Researcher: How does a small helical binder hold a surface where aromatic rings and valines lie among positively charged lysines and arginines? The site is on the ribonuclease P protein component from Chthonomonadales.

The target sequence is: MLPALNRLRKNRDFRTAYAKGRSHVHPLAVLYILKRRQTEDRLGKPVTGIRIGFVVSKKQGKAVVRNRIKRRLREAIRQGKTLGVTSNLDLIFVGRSGLKDASWSEIQTAIDDLLQRGGLKEARGASPDTNSP

The starting 75-residue minibinder is: GEEEEKELAEAAKKMVEKLAEEGVEEPEAILDHILDMAEEALEKGDENDPIIKFAYLVAANSPEFKKKLEELMAQ

Backbone model:
């Protein structure tokens, strides 16, 4: 489990990431990355850590299907080891239509690819068959 | 207020511009999420939720999205 992981929940935070973040596209999902420039919120309190949103639109299926997809995305990210980058980031994983039919292996590959292209996964010492010790 | 509305309009415009740069296929997933958020606000009876105004601003910059938003609002 990623330490200090918080979920993005507010519509404003999604809007900001979509408007100002950079994106990486995979056939199964899109990753938006927003580096928060402010280290404090509007009330002057520190903002730290990675916040992650998982989006699977209602168009992709019933709530049971969408929740299963979100759980698989969350687990793939947890296994991907996103630490080692500055922690003041908002991430949004937006599922595309093929995601509901994807195998677990395809989802893991997609998430690893997106995280690596986003500069969020350490490539040093990593291989497809091993976790970094 | 007026500052919040300017922020919403700027955000909507920037988002649409970025989606155009990224190509066609991934904008649909993002736009679908915006529709879902607007629908949820309407279901809660919060017609003044900023997401609804944001959706209209996106529609002003995206004919594809405008069509989808009109279908939602006609429900």
């Amino acid at each position: 489990m990623l330490p200090a992981l918080n979920r993005l929940r507010k519509n404003r935070d999604f809007r900001t990431a979509y408007a100002k973040g950079r994106s990486h596209v995979h056939p199964l999902a899109v990753l938006y990355i927003l580096k928060r420039r402010q280290t404090e919120d509007r009330l002057g309190k520190p903002v730290t850590g990675i916040r992650i949103g998982f989006v699977v639109s209602k168009k992709q299926g019933k709530a049971v299907v969408r929740n299963r997809i979100k759980r698989r995305l969350r687990e793939a990210i947890r296994q991907g080891k996103t630490l080692g980058v500055t922690s003041n980031l908002d991430l949004i994983f937006v599922g595309r239509s093929g995601l509901k039919d994807a195998s677990w292996s395809e989802i893991q590959t997609a998430i690893d690819d997106l995280l690596q292209r986003g500069g969020l996964k350490e490539a040093r010492g990593a291989s497809p068959d091993t976790n970094s010790p | 207020g007026e500052e919040e509305e300017k922020e919403l309009a700027e955000a909507a415009k920037k988002m649409v511009e970025k989606l155009a740069e990224e190509g066609v296929e991934e904008p649909e997933a993002i736009l679908d999420h915006i529709l879902d958020m607007a629908e949820e606000a309407l279901e809660k009876g919060d017609e003044n939720d900023p997401i609804i105004k944001f959706a209209y601003l996106v529609a002003a910059n995206s004919p594809e999205f405008k069509k989808k938003l009109e279908e939602l609002m006609a429900q």

Modeller: It has to cover nonpolar groups while accommodating the charges around them. Every complex here is modelled, and every outcome is predicted rather than measured. Residues belong to the binder unless marked as the target's, and each mutant is built on and compared with the incumbent, the best design so far.

Researcher: What does lysine in place of Glu43 do?

Modeller: This helix 2 glutamate only grazes target Lys58. The mutant ties with the starting design in silico and is not kept. Lys43 brings like charges together, but Glu40 gains a salt bridge to target Lys58, which may compensate.

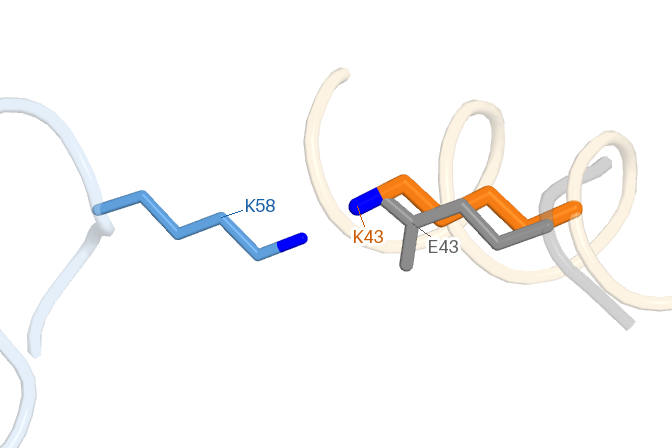
Lysine (orange) in place of Glu43 (gray), with target Lys58 in blue. These views use one predicted model apiece and draw its polar contacts as dashes; some don't hold up in repeat predictions, and the text doesn't count them.

Researcher: And lysine in place of Glu26?

Modeller: Glu26, in the loop before helix 2, rests against target Val25 and Val30. The mutant outperforms in silico and becomes the incumbent. Lys26 only brushes those valines and target Arg96, while Ile34 gains contact with target Tyr18. The benefit may come from that indirect packing.

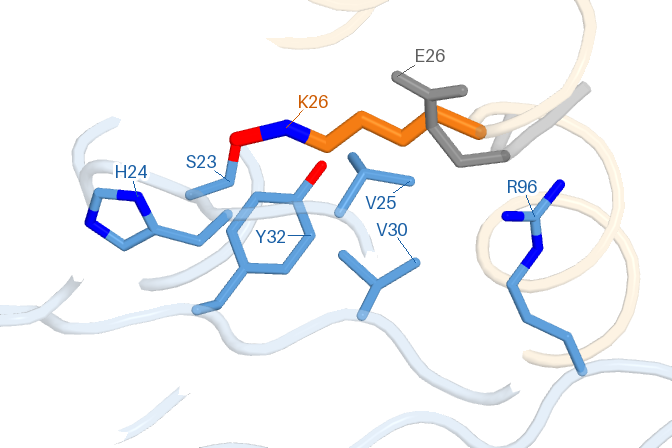
Lysine in place of Glu26, with target Val25, Val30 and Arg96.

Researcher: What about phenylalanine in place of His33?

Modeller: From helix 2, His33 nestles against target Phe14, Tyr18 and Val55 and hydrogen-bonds to the tyrosine. The mutant underperforms severely in silico, and no reliable binding arrangement emerges. Phenylalanine's larger ring cannot make that hydrogen bond, a likely cause.

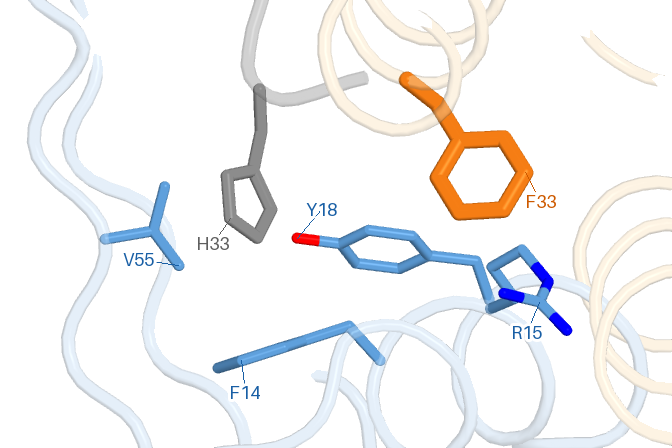
Phenylalanine in place of His33, overlaid on the earlier pose, with target Phe14, Tyr18 and Val55.

Researcher: How does valine in place of Ile30 fare?

Modeller: Ile30, on helix 2, lies against target Tyr18, Tyr32 and Val94. Valine outperforms it in silico and is carried forward. It keeps those partners and adds the target's Val30. Elsewhere, Ala11 meets target Ala19 and Asp49 engages target Asn11, though some polar links disappear. The smaller side chain probably seats the helix more comfortably.

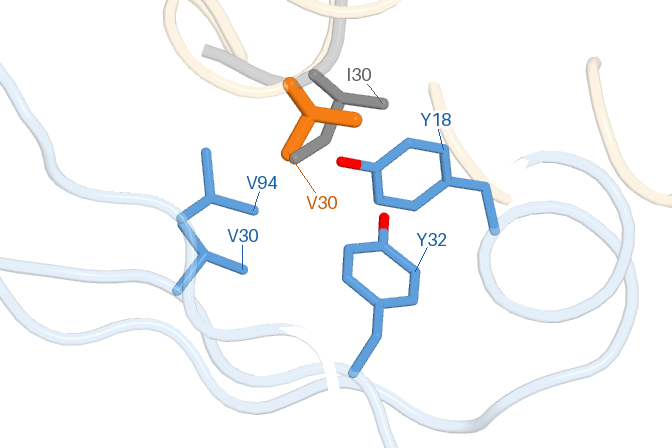
Valine in place of Ile30, with target Tyr18, Val30, Tyr32 and Val94.

Researcher: And alanine in place of Glu39?

Modeller: In the incumbent, this helix 2 glutamate just reaches target Lys58. In silico, the mutant underperforms. Alanine has no lasting contact, and Asp49 loses its packing against target Asn11. Even a loosely placed carboxylate may usefully attract the lysine.

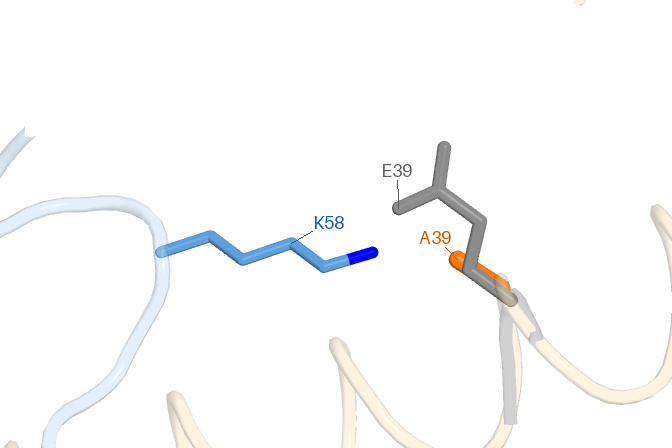
Alanine in place of Glu39, with target Lys58.

Researcher: What happens with isoleucine in place of His33?

Modeller: The histidine still sits among target Phe14, Tyr18 and Val55. This mutant underperforms by a wide margin in silico, with no dependable placement on the target. Hydrophobic bulk apparently cannot substitute for a flat, hydrogen-bonding ring.

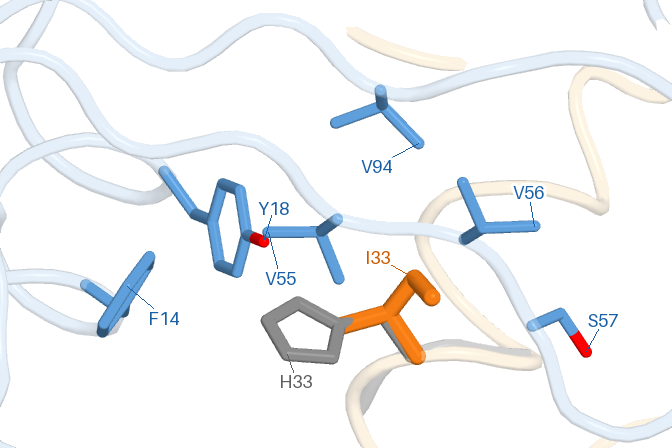
Isoleucine in place of His33, with target Phe14, Tyr18 and Val55.

Researcher: And valine in place of Met15?

Modeller: Met15, on helix 1, skims target Tyr18 and Tyr32. The result in silico is a draw, so the incumbent stays. The binder shifts, setting Val15 against target Tyr18 and Ala19, with Lys14 and Lys18 also reaching that alanine. Losing the Ala11 and Asp49 contacts may cancel these gains.

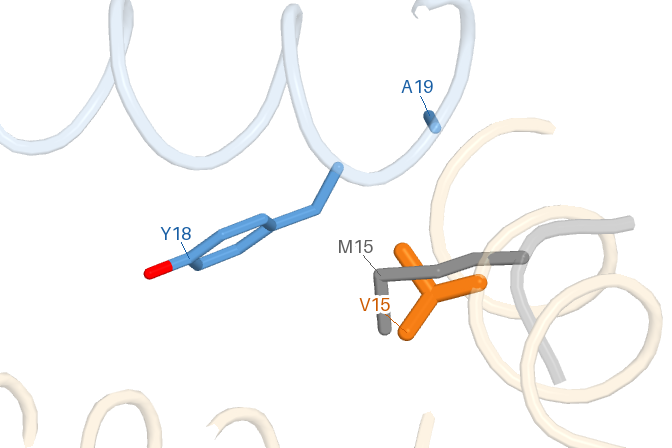
Valine in place of Met15, with target Tyr18 and Ala19 and the old binder overlaid on the new pose.

Researcher: Suppose valine in place of Met15 comes with alanine in place of Leu57?

Modeller: Met15 has those same light contacts, and Leu57, on helix 3, has no persistent ones. The pair roughly matches the incumbent in silico and is not retained. Val15 makes much the same trade as before, and Ala57 stays off the target, suggesting it matters little to the interface.

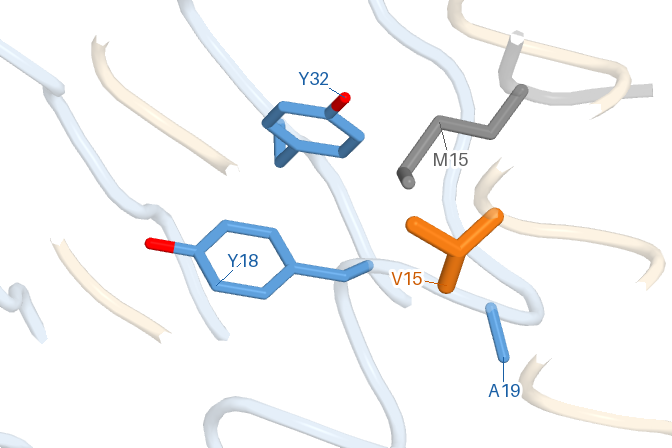
Valine in place of Met15, with target Tyr18, Ala19 and Tyr32.

Researcher: What of glutamate in place of Ala29?

Modeller: Ala29, on helix 2, leans on target Arg96. The mutant comes out level in silico, so alanine stays. Glu29 adds a salt bridge to that arginine and a hydrogen bond to the backbone of target Ser97. The cost of stripping water from the charges may offset both.

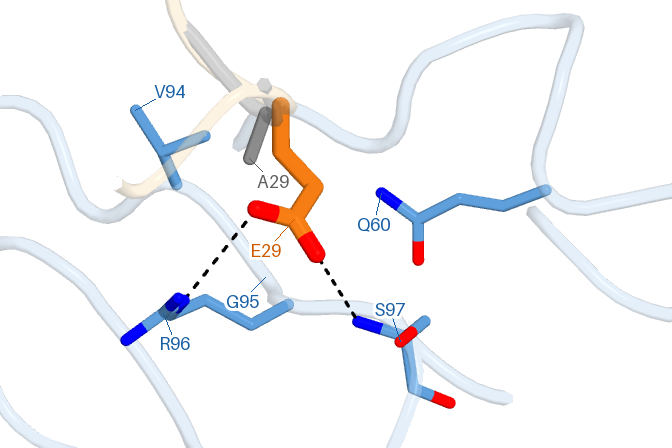
Glutamate in place of Ala29, with target Arg96 and Ser97.

Researcher: And serine in place of Ala11?

Modeller: Ala11 sits on helix 1 against target Ala19. Serine underperforms it in silico. That contact fades, the binder moves, and Asp49 releases target Asn11, although other polar links form. A hydroxyl probably suits this small nonpolar contact poorly.

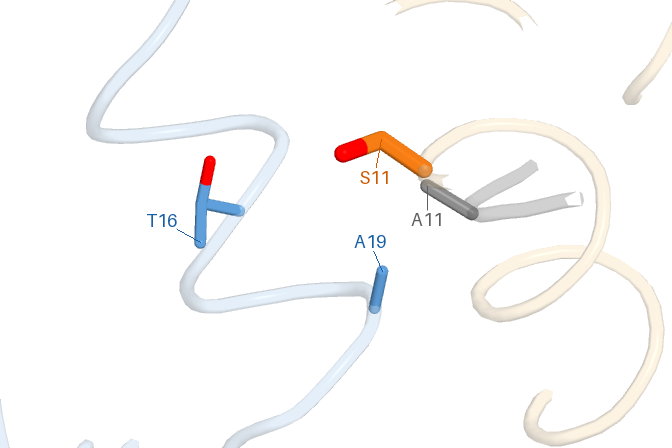
Serine in place of Ala11, with target Thr16 and Ala19 and the old binder overlaid on the new pose.

Researcher: What follows from glutamate in place of Asp32?

Modeller: Asp32, on helix 2, forms a salt bridge with target Lys59. The mutant underperforms heavily in silico. Glu32 instead engages target Ser57 and Lys58, taking over Asp36's hydrogen bond to that lysine's backbone, and the binder shifts. The charge is unchanged, so the extra length seems to pull the helix out of register.

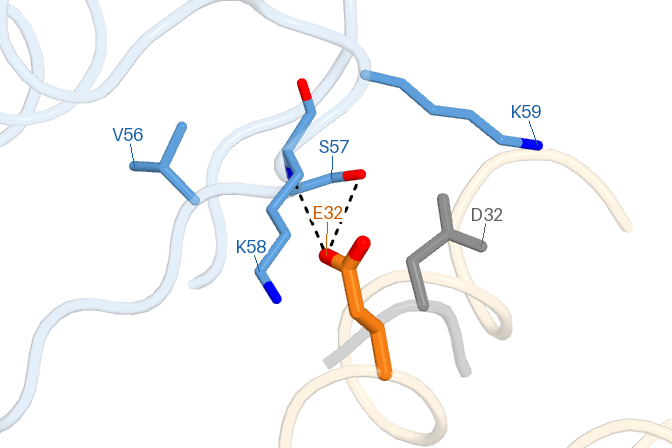
Glutamate in place of Asp32, with target Ser57, Lys58 and Lys59.

Researcher: And methionine in place of Ala29?

Modeller: The alanine's partner is still target Arg96. In silico, methionine underperforms. It also reaches target Val30 and Val94, but the binder moves, and Leu8 and Ala11 lose their contacts. Since glutamate is tolerated, the trouble may be nonpolar bulk wedging toward the valines, rather than size alone.

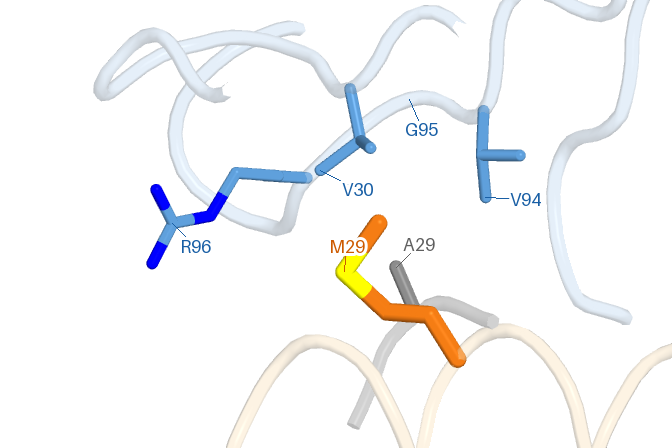
Methionine in place of Ala29, with target Val30, Val94 and Arg96.

Researcher: How about valine in place of Met15 together with asparagine in place of Glu22?

Modeller: Both helix 1 residues make glancing contacts, Met15 with target Tyr18 and Tyr32, Glu22 with target Val25. The pair outperforms in silico and becomes the incumbent. Val15 meets target Tyr18 and Ala19, Pro27 settles on target Val25 and Val30, and Glu43 pairs with target Lys58. Valine alone is neutral, so Asn22 presumably contributes, independently or jointly, though its faint contact with target Val25 does not explain how.

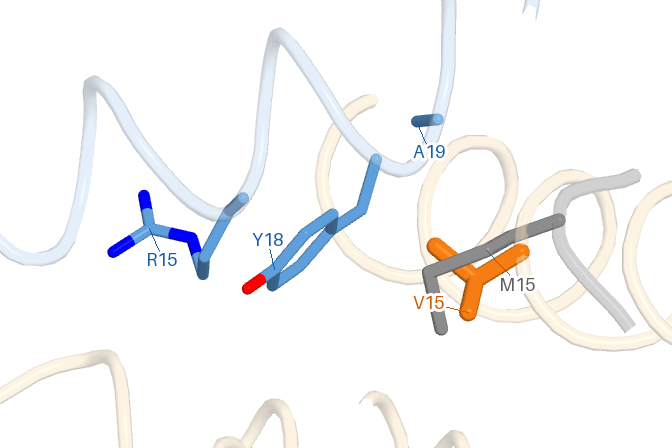
Valine in place of Met15, with target Arg15, Tyr18 and Ala19 and the old binder overlaid on the new pose.

Researcher: What does isoleucine in place of His33 do in this background?

Modeller: His33 retains its packing and its hydrogen bond to target Tyr18. Again the mutant greatly underperforms in silico. Isoleucine lies against target Val55, Val56 and Ser57, and Ile34 loses target Tyr18. Abandoning the aromatic residues and the hydrogen bond is the likely cost.

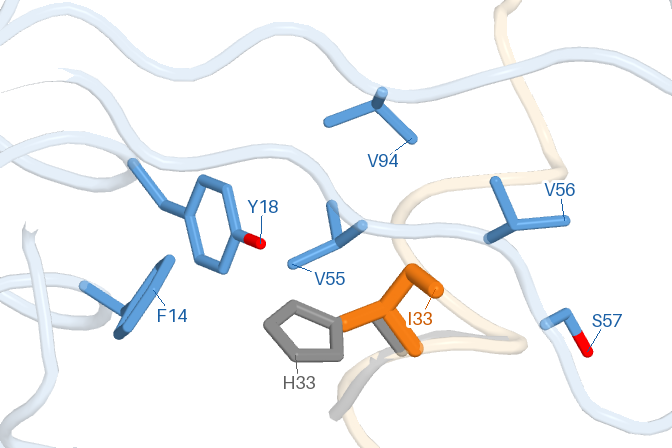
Isoleucine in place of His33, with target Phe14, Tyr18, Val55, Val56 and Ser57.

Researcher: And aspartate in place of Phe54?

Modeller: Phe54, on helix 3, rests against target Arg15. In silico, this replacement underperforms drastically. Asp54 forms a salt bridge with the arginine, but Leu8 and Val15 lose their target packing. This arginine seems better served by nonpolar cover than by an opposite charge.

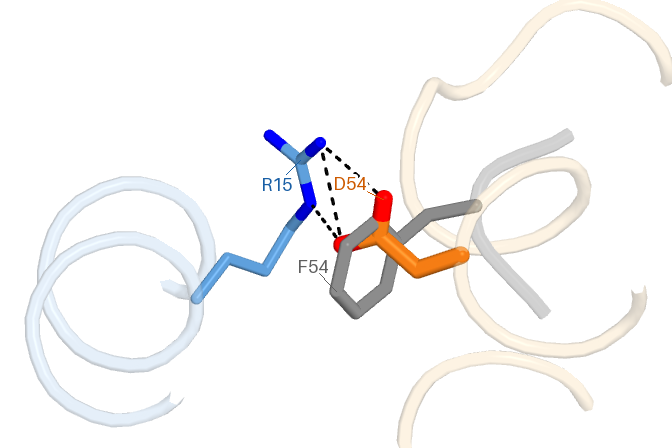
Aspartate in place of Phe54, with target Arg15.

Researcher: What about histidine in place of Lys18?

Modeller: From helix 1, Lys18 lies along target Ala19 and Lys20 and hydrogen-bonds to the backbone of target Gly21. The mutant underperforms in silico. Histidine only skims this stretch, probably lacking the reach for that bond.

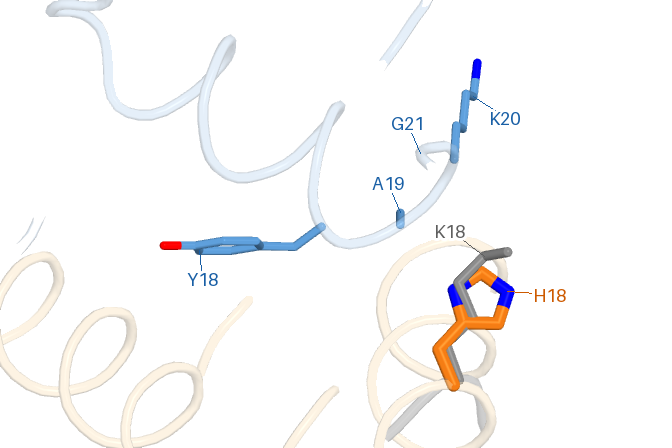
Histidine in place of Lys18, with target Ala19, Lys20 and Gly21.

Researcher: And leucine in place of Met37?

Modeller: Met37, on helix 2, contacts target Asn11 and Phe14. The mutant is on a par in silico, leaving the incumbent in place. Leucine keeps only the asparagine contact, and Glu43's salt bridge goes, suggesting neither loss is critical.

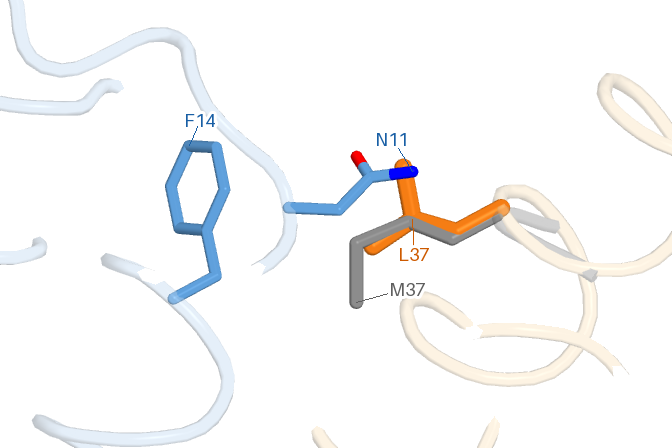
Leucine in place of Met37, with target Asn11 and Phe14.

Researcher: Which design is best overall?

Modeller: The one carrying Val15, Asn22, Lys26 and Val30, which far outperforms the start in silico and has a confidently predicted interface.

Its sequence is: GEEEEKELAEAAKKVVEKLAENGVEKPEAVLDHILDMAEEALEKGDENDPIIKFAYLVAANSPEFKKKLEELMAQ

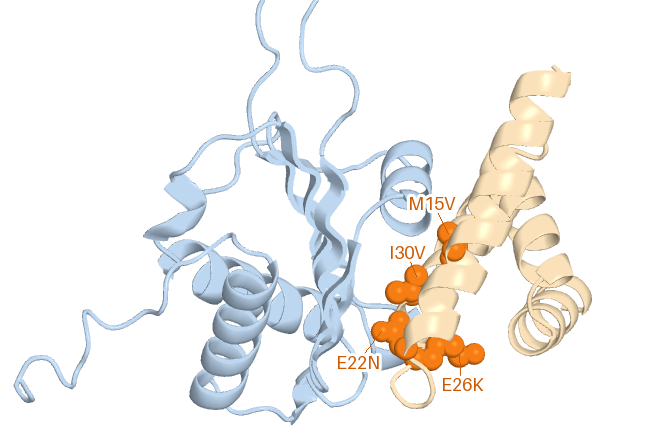
The whole complex, with the target pale blue, the binder pale orange and side chains differing from the start as orange spheres.

Researcher: So what does this target want from a binder?

Modeller: The predictions favor a helix that presents histidine at 33 to target Phe14, Tyr18 and Val55, and a compact valine at 30 to target Tyr18, Tyr32 and Val94. Near target Lys58 and Lys59, they favor acids of suitable reach: aspartate at 32 and glutamate at 39, with Asp36 bonding to the backbone. Around these, the preferred design has phenylalanine at 54 against target Arg15, alanine at 11, and a long lysine at 18 reaching target Gly21.

They argue against trading His33 for a purely nonpolar residue, lengthening Asp32, wedging methionine in at 29, or putting serine at 11 or aspartate at 54. Even on this positively charged surface, an added salt bridge is no guarantee of stronger predicted binding.